# Mutations in a minibinder against a HicA domain protein

The binder covers a surface of mixed chemistry on its target, a HicA domain protein annotated as the toxin of a toxin-antitoxin system. This surface spans strand residues, a helical stretch and an adjoining loop, with hydrophobic side chains set among serines and lysines.

Target sequence: MPYNALGDLYKIEVVKRLQKMGCNVKSVHALNLILEKMGILIHSGDHWLTSKNGVKYTIYSSQVFDADAWHPSIVDAVLEYLQNSGRA

Starting binder, 87 residues: GETKEEEAERLFDKRFSPEEQQEMLNLPEDVRIILFEASVAQYELLKEQGASSAELLVTLRVIIRFFPGIPGLLPDFIKEMEKILAQ

A model of the two together, with the target as the first chain:
């Protein structure tokens, strides 16, 4: 069972929250690419692995690969990253 | 009833499917090192947060079972597990 009953989010829910905040994140795949650029995920073969720096956001995930139980603070972290990346 | 070790084993089996366990054992070494580092970080965060003995034992079991080839570290994690079981 996913950890959503403890307030953790599926990646699709992270995407939906970011969209409601005005972010142009169209899919879970787009979120994964952002999380990779942030150093939170590592892409290996067909899997997305949580890095040691990302573990605080997936600490109770039941999945070894492709963790899909994300602490809600990931939404604010992604938003901050995207805002900083938009400054050129 | 259930001992700490039995609870940890049950939680480990519930958390990690047999397919996922086998995929872990078949990963390339460089990927396994990344996962080892993440698993150690997870253990330290859970310990800092006051997680239950069962949760700590599950995380230690991940480290011990899936990353046995990392020299010099396995005895330390086995001793940590024994310390928790003795409580």
């Amino acid at each position: 069972m996913p950890y959503n009953a403890l307030g953790d989010l599926y990646k699709i829910e992270v995407v939906k929250r970011l969209q409601k905040m005005g972010c142009n994140v169209k899919s879970v795949h787009a979120l994964n690419l952002i999380l990779e650029k942030m150093g939170i995920l590592i892409h290996s073969g067909d899997h997305w692995l949580t890095s040691k720096n990302g573990v605080k956001y997936t600490i109770y995930s039941s999945q070894v690969f492709d963790a899909d139980a994300w602490h809600p603070s990931i939404v604010d972290a992604v938003l901050e990253y995207l805002q900083n990346s938009g400054r050129a | 009833g259930e001992t700490k070790e039995e609870e940890a084993e049950r939680l480990f089996d519930k958390r990690f499917s047999p397919e996922e366990q086998q995929e872990m054992l078949n990963l390339p070494e460089d990927v396994r090192i990344i996962l080892f580092e993440a698993s150690v970080a997870q253990y330290e965060l859970l310990k800092e947060q006051g997680a239950s003995s069962a949760e700590l034992l599950v995380t230690l079991r991940v480290i011990i079972r899936f990353f046995p080839g990392i020299p010099g570290l396995l005895p330390d994690f086995i001793k940590e597990m024994e310390k928790i079981l003795a409580q």

All structures and binding outcomes here come from computational prediction, not measurement. Every mutation is made in the binder, on the best design so far (the running best), and target residues are labelled as such.

## Trial 1: Met24→Phe + Gln42→Leu + Leu45→Ile

The binder bearing Met24→Phe + Gln42→Leu + Leu45→Ile is predicted to engage the target far less tightly than the starting design does. Originally, Met24 in helix 2 contacts target Val64 and Phe65. In helix 3, Gln42 hydrogen-bonds to the backbone of target Ile59, and Leu45 lies against target Val55, Lys56 and Ile59. Leucine cannot make that bond, but the variant has no reliable placement, and the three effects cannot be separated.

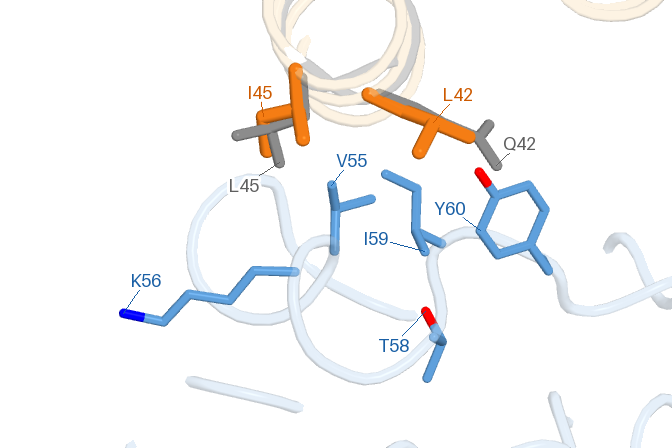
Gln42→Leu and Leu45→Ile overlaid on the earlier pose near target Val55 and Ile59, with old side chains gray, new ones orange and target residues blue. Here and below, any dashes link polar atoms that lie close in one sampled model; the text follows the consensus of the predictions, so the two can differ.

## Trial 2: Gln42→Met

The binder bearing Gln42→Met is expected to stick to the target far worse than the running best. Methionine has similar reach but lacks the amide, and its binding position is unresolved. In this background, the bond to target Ile59 may be an anchor that nothing else supplies.

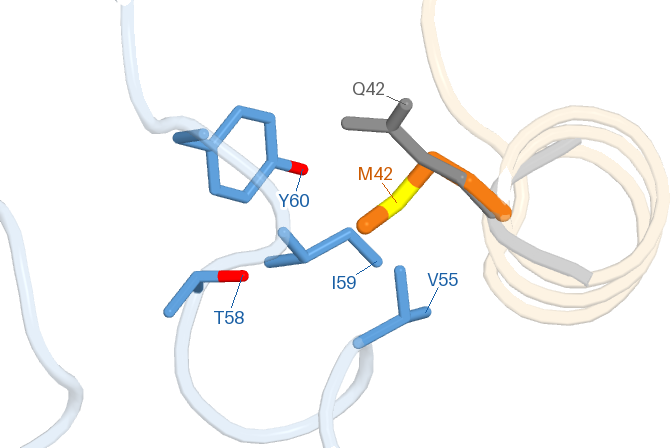
Gln42→Met overlaid on the earlier pose near target Val55, Thr58 and Ile59.

## Trial 3: Gln42→Asn

The Gln42→Asn variant loses predicted affinity. Its placement is also uncertain. Asparagine keeps the amide but is one carbon shorter, so it may fail to reach the backbone of target Ile59.

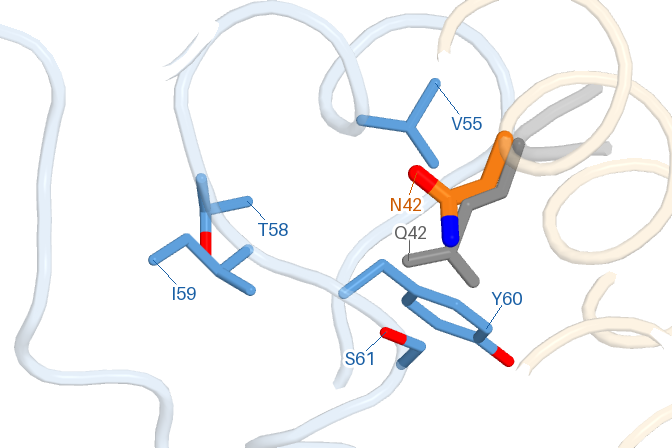
Gln42→Asn near target Val55, Thr58 and Ile59.

## Trial 4: Ile34→Leu + Leu45→Ala + Gln49→Thr

The computed affinity of the Ile34→Leu + Leu45→Ala + Gln49→Thr variant comes out behind the running best. Along helix 3, Ile34 meets target Ile42, Leu45 covers the target's helical stretch, and Gln49 grazes target Ile59 and Tyr60. No dependable pose emerges, though shortening residues 45 and 49 plausibly removes useful packing.

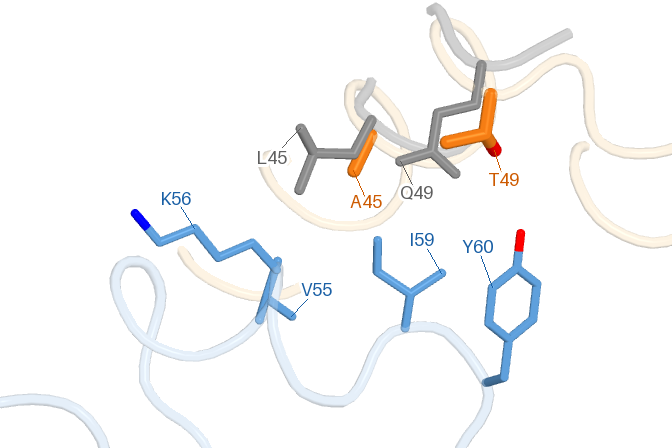
Leu45→Ala and Gln49→Thr near target Lys56, Ile59 and Tyr60.

## Trial 5: Arg15→Met + Glu37→Asp + Ala41→Ile

As a variant of the running best, Arg15→Met + Glu37→Asp + Ala41→Ile is a much weaker predicted binder. Arg15 in helix 1 touches target Ser62, while Glu37 and Ala41 in helix 3 flank target Lys52. A branched isoleucine could crowd that lysine, but without a trustworthy pose the cause stays open.

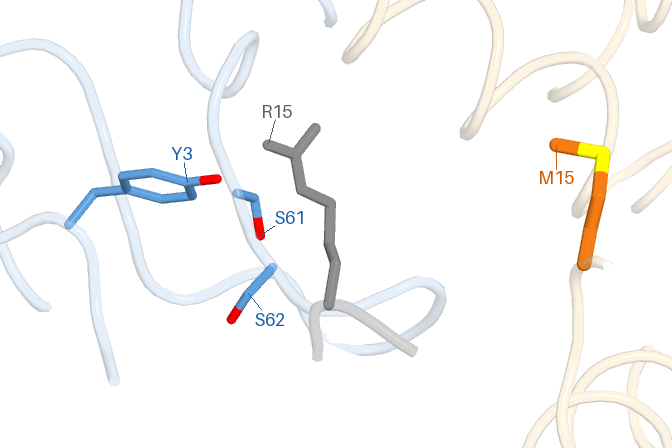
Arg15→Met overlaid on the earlier pose near target Ser61 and Ser62.

## Trial 6: Leu35→Glu

With Leu35→Glu in place, the binder is predicted to underperform the running best. Leu35 in helix 3 rests against target Leu49. The variant is not placed reliably, probably because burying a charge against leucine is costly.

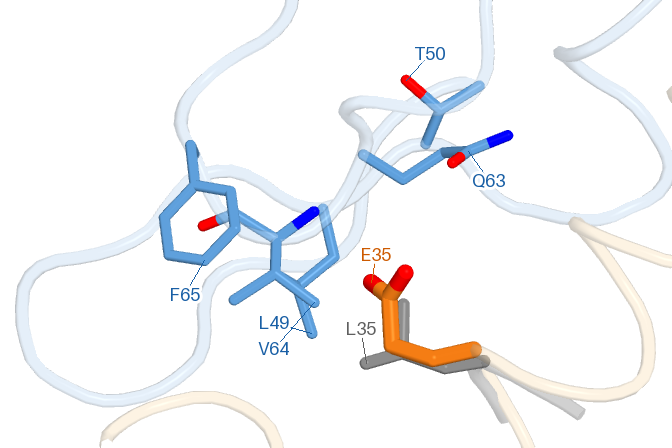
Leu35→Glu near target Leu49, Val64 and Phe65.

## Trial 7: Ile34→Leu + Gln49→Arg

The binder bearing Ile34→Leu + Gln49→Arg is modelled to engage the target more tightly than the running best does. Leu34 keeps the contact with target Ile42. Arg49 settles against target Ile59, which glutamine only grazed, perhaps helped by its longer aliphatic stem. Binder Ala38 also gains contact with target Ser51. Both mutations carry forward, with the credit undivided.

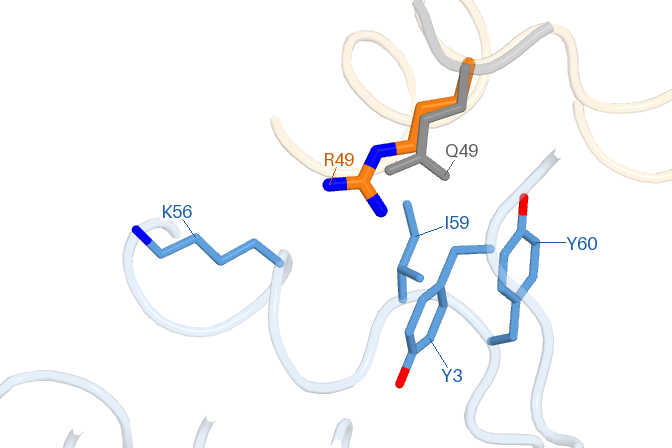
Gln49→Arg near target Lys56, Ile59 and Tyr60.

## Trial 8: Phe16→Tyr + Glu20→Lys + Val31→Ile

The binder bearing Phe16→Tyr + Glu20→Lys + Val31→Ile is predicted to stick better than the running best. Loop residue Phe16 simply leaned on target Val64, whereas tyrosine, with its added hydroxyl, hydrogen-bonds to the backbone of target Ser62 and Val64. Lys20 in helix 2 retains the packing against target Phe65 and adds a bond to its backbone. Ile31 in helix 3 extends valine's contact with target Ser44 to target Leu49.

The pose shifts, bringing binder Leu35 onto target Val64 while Met24 leaves it. Satisfying the target loop's backbone plausibly helps, and all three mutations carry forward.

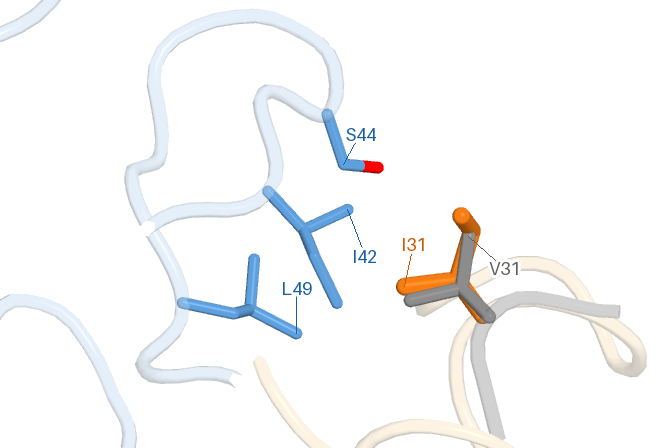
Val31→Ile near target Ile42, Ser44 and Leu49.

## Trial 9: Lys20→Glu + Leu35→Lys + Ser39→Ile + Phe66→Leu

The Lys20→Glu + Leu35→Lys + Ser39→Ile + Phe66→Leu variant loses much predicted affinity. Lys35 gains a bond to the backbone of target Val64 but puts a charge near target Leu49. Ile39 reaches target Gln63, and Leu66 in helix 4 brushes target Val64. The binder shifts, and residues 15, 16 and 20 lose backbone bonds to target Ser61, Ser62 and Phe65, respectively. These costs may outweigh the new contacts.

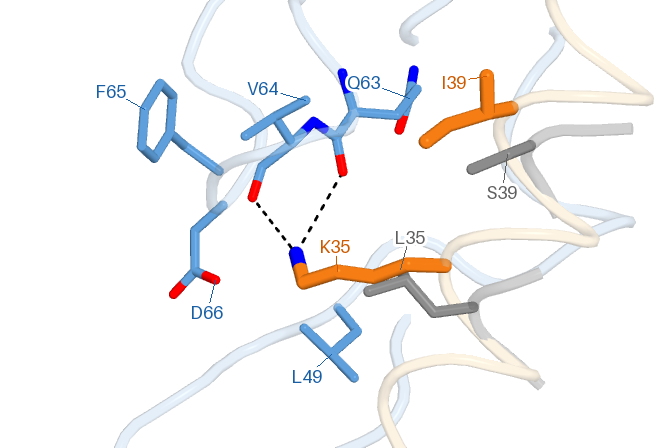
Leu35→Lys and Ser39→Ile near target Leu49, Gln63 and Val64.

## Trial 10: Lys20→Glu + Leu35→Glu + Ala38→Val + Glu48→Ala

The computed affinity of the Lys20→Glu + Leu35→Glu + Ala38→Val + Glu48→Ala variant falls far behind the running best. Its pose is unresolved. It removes the lysine bonded to target Phe65, repeats the charge that was unfavorable alone at position 35, and adds bulk beside target Ser51. Glu48 had no lasting target contact.

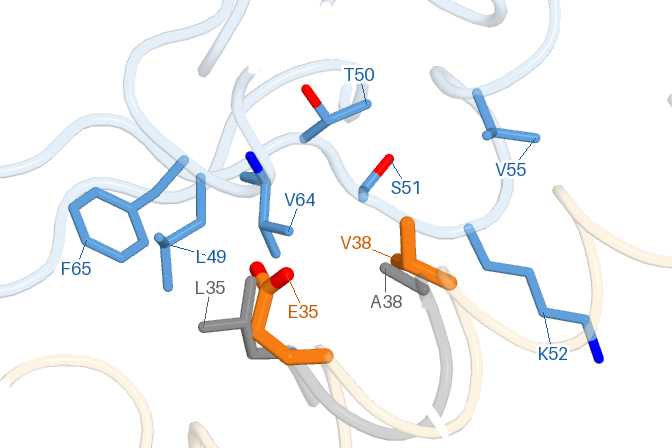
Ala38→Val and Leu35→Glu near target Leu49, Ser51 and Val64.

## Trial 11: Leu27→Phe + Leu45→Gln + Leu46→Glu + Glu55→Asp

As a variant of the running best, Leu27→Phe + Leu45→Gln + Leu46→Glu + Glu55→Asp is a weaker predicted binder. Loop residue 27 moves from target Phe65 to target Ser44, His47 and Leu49. Gln45 bonds to the backbone of target Val55 and Thr58, but residues 45 and 46 both leave target Ile59. The shorter Asp55 in helix 4 loses a bond to target Ser62. A new salt bridge from binder Glu37 to target Lys52 apparently does not compensate.

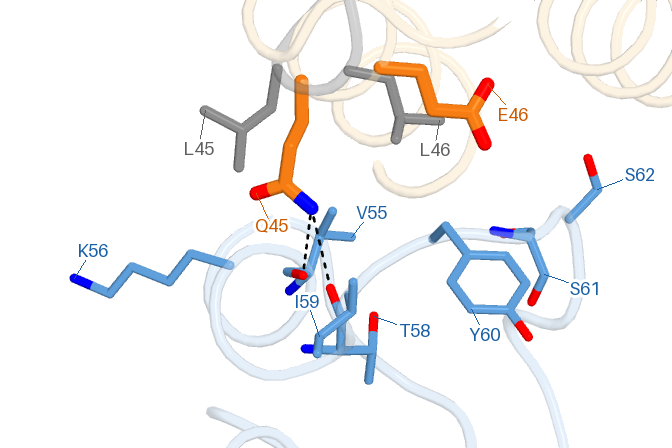
Leu45→Gln and Leu46→Glu near target Val55, Thr58 and Ile59.

## Trial 12: Leu46→Gln

With Leu46→Gln in place, the binder is expected to outperform the running best. This helix 3 glutamine keeps leucine's contact with target Ile59, reaches target Tyr3 and hydrogen-bonds to target Ser62. A neutral amide seems to suit this partly polar site, where Glu46 made only marginal contact. Binder Ala38 and Arg49 also reach target Val64 and Tyr3, respectively. The mutation carries forward.

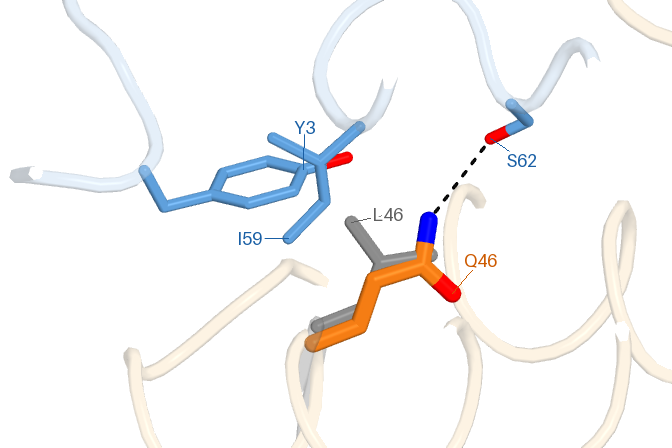
Leu46→Gln near target Tyr3, Ile59 and Ser62.

## Trial 13: Ser39→Leu + Ile84→Val

The binder bearing Ser39→Leu + Ile84→Val is predicted to engage the target less tightly than the running best does. Leu39 makes fuller contact with target Val64 than serine did, while residue 84 in helix 5 stays off the interface. Binder Arg49 loses target Tyr3, but other contacts appear, so the decline has no clear explanation.

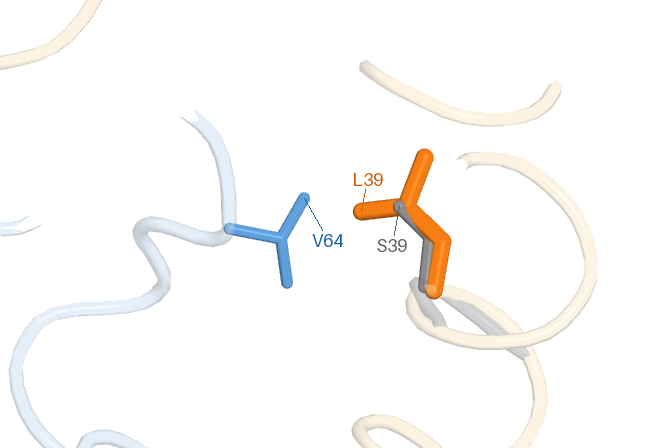
Ser39→Leu beside target Val64.

## Trial 14: Leu73→Gln

The binder bearing Leu73→Gln is modelled to stick worse than the running best. Neither side chain at this helix 5 position holds a target contact, yet binder Ala38 loses target Val64 and Arg49 loses target Tyr3. The polar replacement may disturb the binder's own packing.

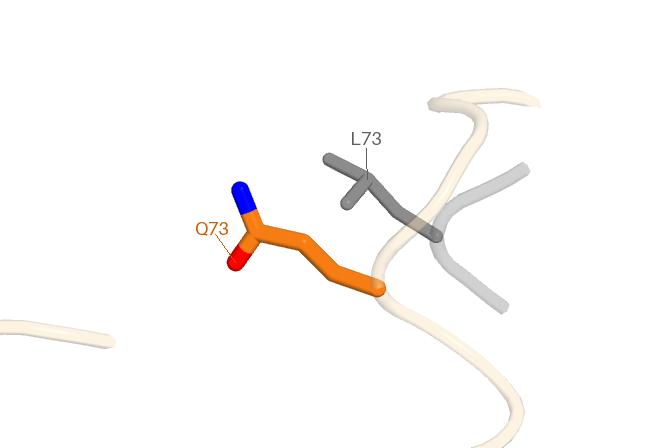
Leu73→Gln, with no target residue close enough to draw.

## Trial 15: Arg15→His + Glu23→Ala + Glu37→Val + Gln42→Met

The Arg15→His + Glu23→Ala + Glu37→Val + Gln42→Met variant gains predicted affinity. His15 gives up arginine's hydrogen bonds and lies against target Ser61 and Gln63. Ala23 in helix 2 still touches target His47 and Phe65 but removes a like charge near target Asp66. Val37 meets target Lys52 more fully. Met42 extends beyond glutamine's contacts with target Val55 and Ser62 to target Thr58, Ile59 and Val64.

Methionine fared poorly in trial 2, but here the glutamine it replaces no longer bonds to target Ile59, so there may be less to lose. All four mutations carry forward, although none is isolated and binder Lys20 and Glu55 lose their hydrogen bonds to the target.

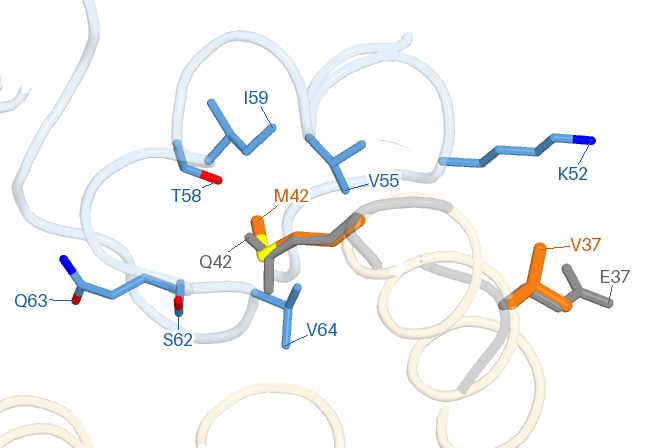
Gln42→Met and Glu37→Val near target Lys52, Val55, Ile59 and Val64.

## Trial 16: His15→Arg + Ala23→Glu + Ile31→Val + Arg49→Gln

The computed affinity of the His15→Arg + Ala23→Glu + Ile31→Val + Arg49→Gln variant comes out far behind the running best. Each mutation restores a starting residue, and no reliable pose results. Renewed repulsion from target Asp66 and a shorter reach toward target Leu49 could both contribute.

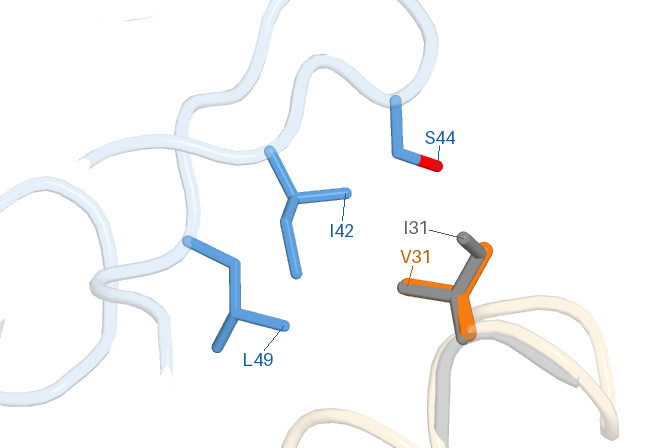
Ile31→Val overlaid on the earlier pose near target Ile42, Ser44 and Leu49.

## Trial 17: Gly50→Leu + Ala51→Phe + Val58→Thr + Val62→Met

As a variant of the running best, Gly50→Leu + Ala51→Phe + Val58→Thr + Val62→Met is a much weaker predicted binder. In helix 4, Val58 contacts target Ser62 and Val62 grazes target Val64. Gly50 and Ala51 lie in a loop off the interface, where bulk might distort the turn. The variant's uncertain placement leaves the cause unsettled.

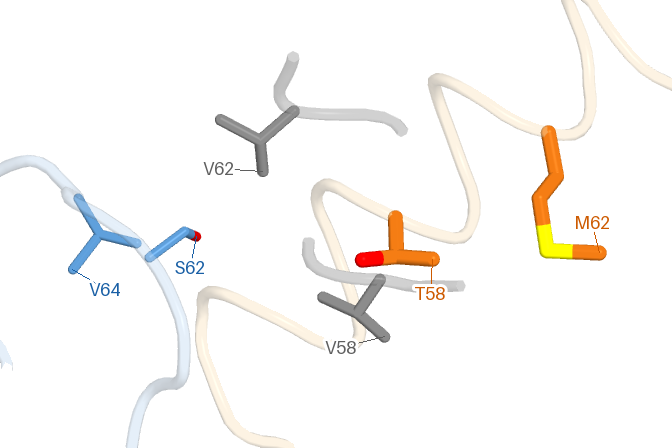
Val58→Thr and Val62→Met near target Ser62 and Val64.

## The final design

The best design overall comes from trial 15 and includes the mutations of trials 7, 8 and 12. Its interface is confidently modelled, and it is predicted to bind far better than the starting design.

Final sequence: GETKEEEAERLFDKHYSPEKQQAMLNLPEDIRILLFVASVAMYELQKERGASSAELLVTLRVIIRFFPGIPGLLPDFIKEMEKILAQ

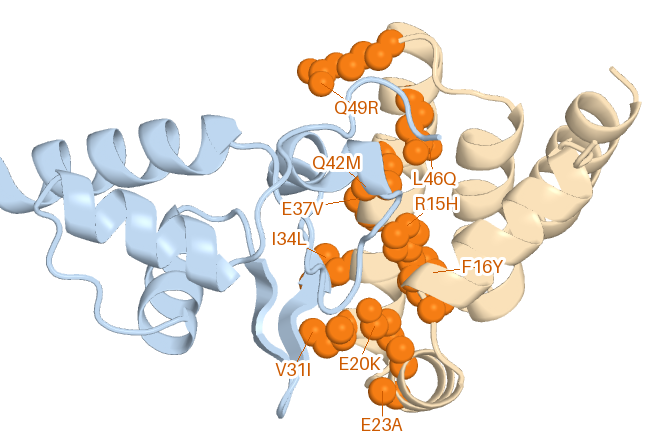
The final complex, with the target pale blue, the binder pale orange and side chains that differ from the start as orange spheres.

## What the target wants from a binder

The predictions favor hydrophobic side chains along helix 3: Ile31 and Leu35 at target Leu49, Leu34 at target Ile42, and Met42 and Leu45 at target Ile59. Compact Val37, Ala38 and Ala41 fit beside target Ser51 and Lys52. Binder Lys20, Ala23, Met24 and Leu27 surround target Phe65, while His15 and Val58 meet target Ser61 and Ser62, respectively.

They also favor well-placed polar groups. Tyr16 bonds to the backbone of target Ser62 and Val64. Gln46 bonds to target Ser62 and to the backbone of target Ile59, taking over a role first held by Gln42. This may be why methionine suits position 42 only in the later background.

The predictions argue against glutamate at position 35, replacing Gln42 while it supplies that backbone bond, and glutamine at position 73, away from the interface. Less certainly, because these changes came in groups, they disfavor acidic residues at positions 20 and 23, bulk at 38, 39 and 41, and replacing Leu45.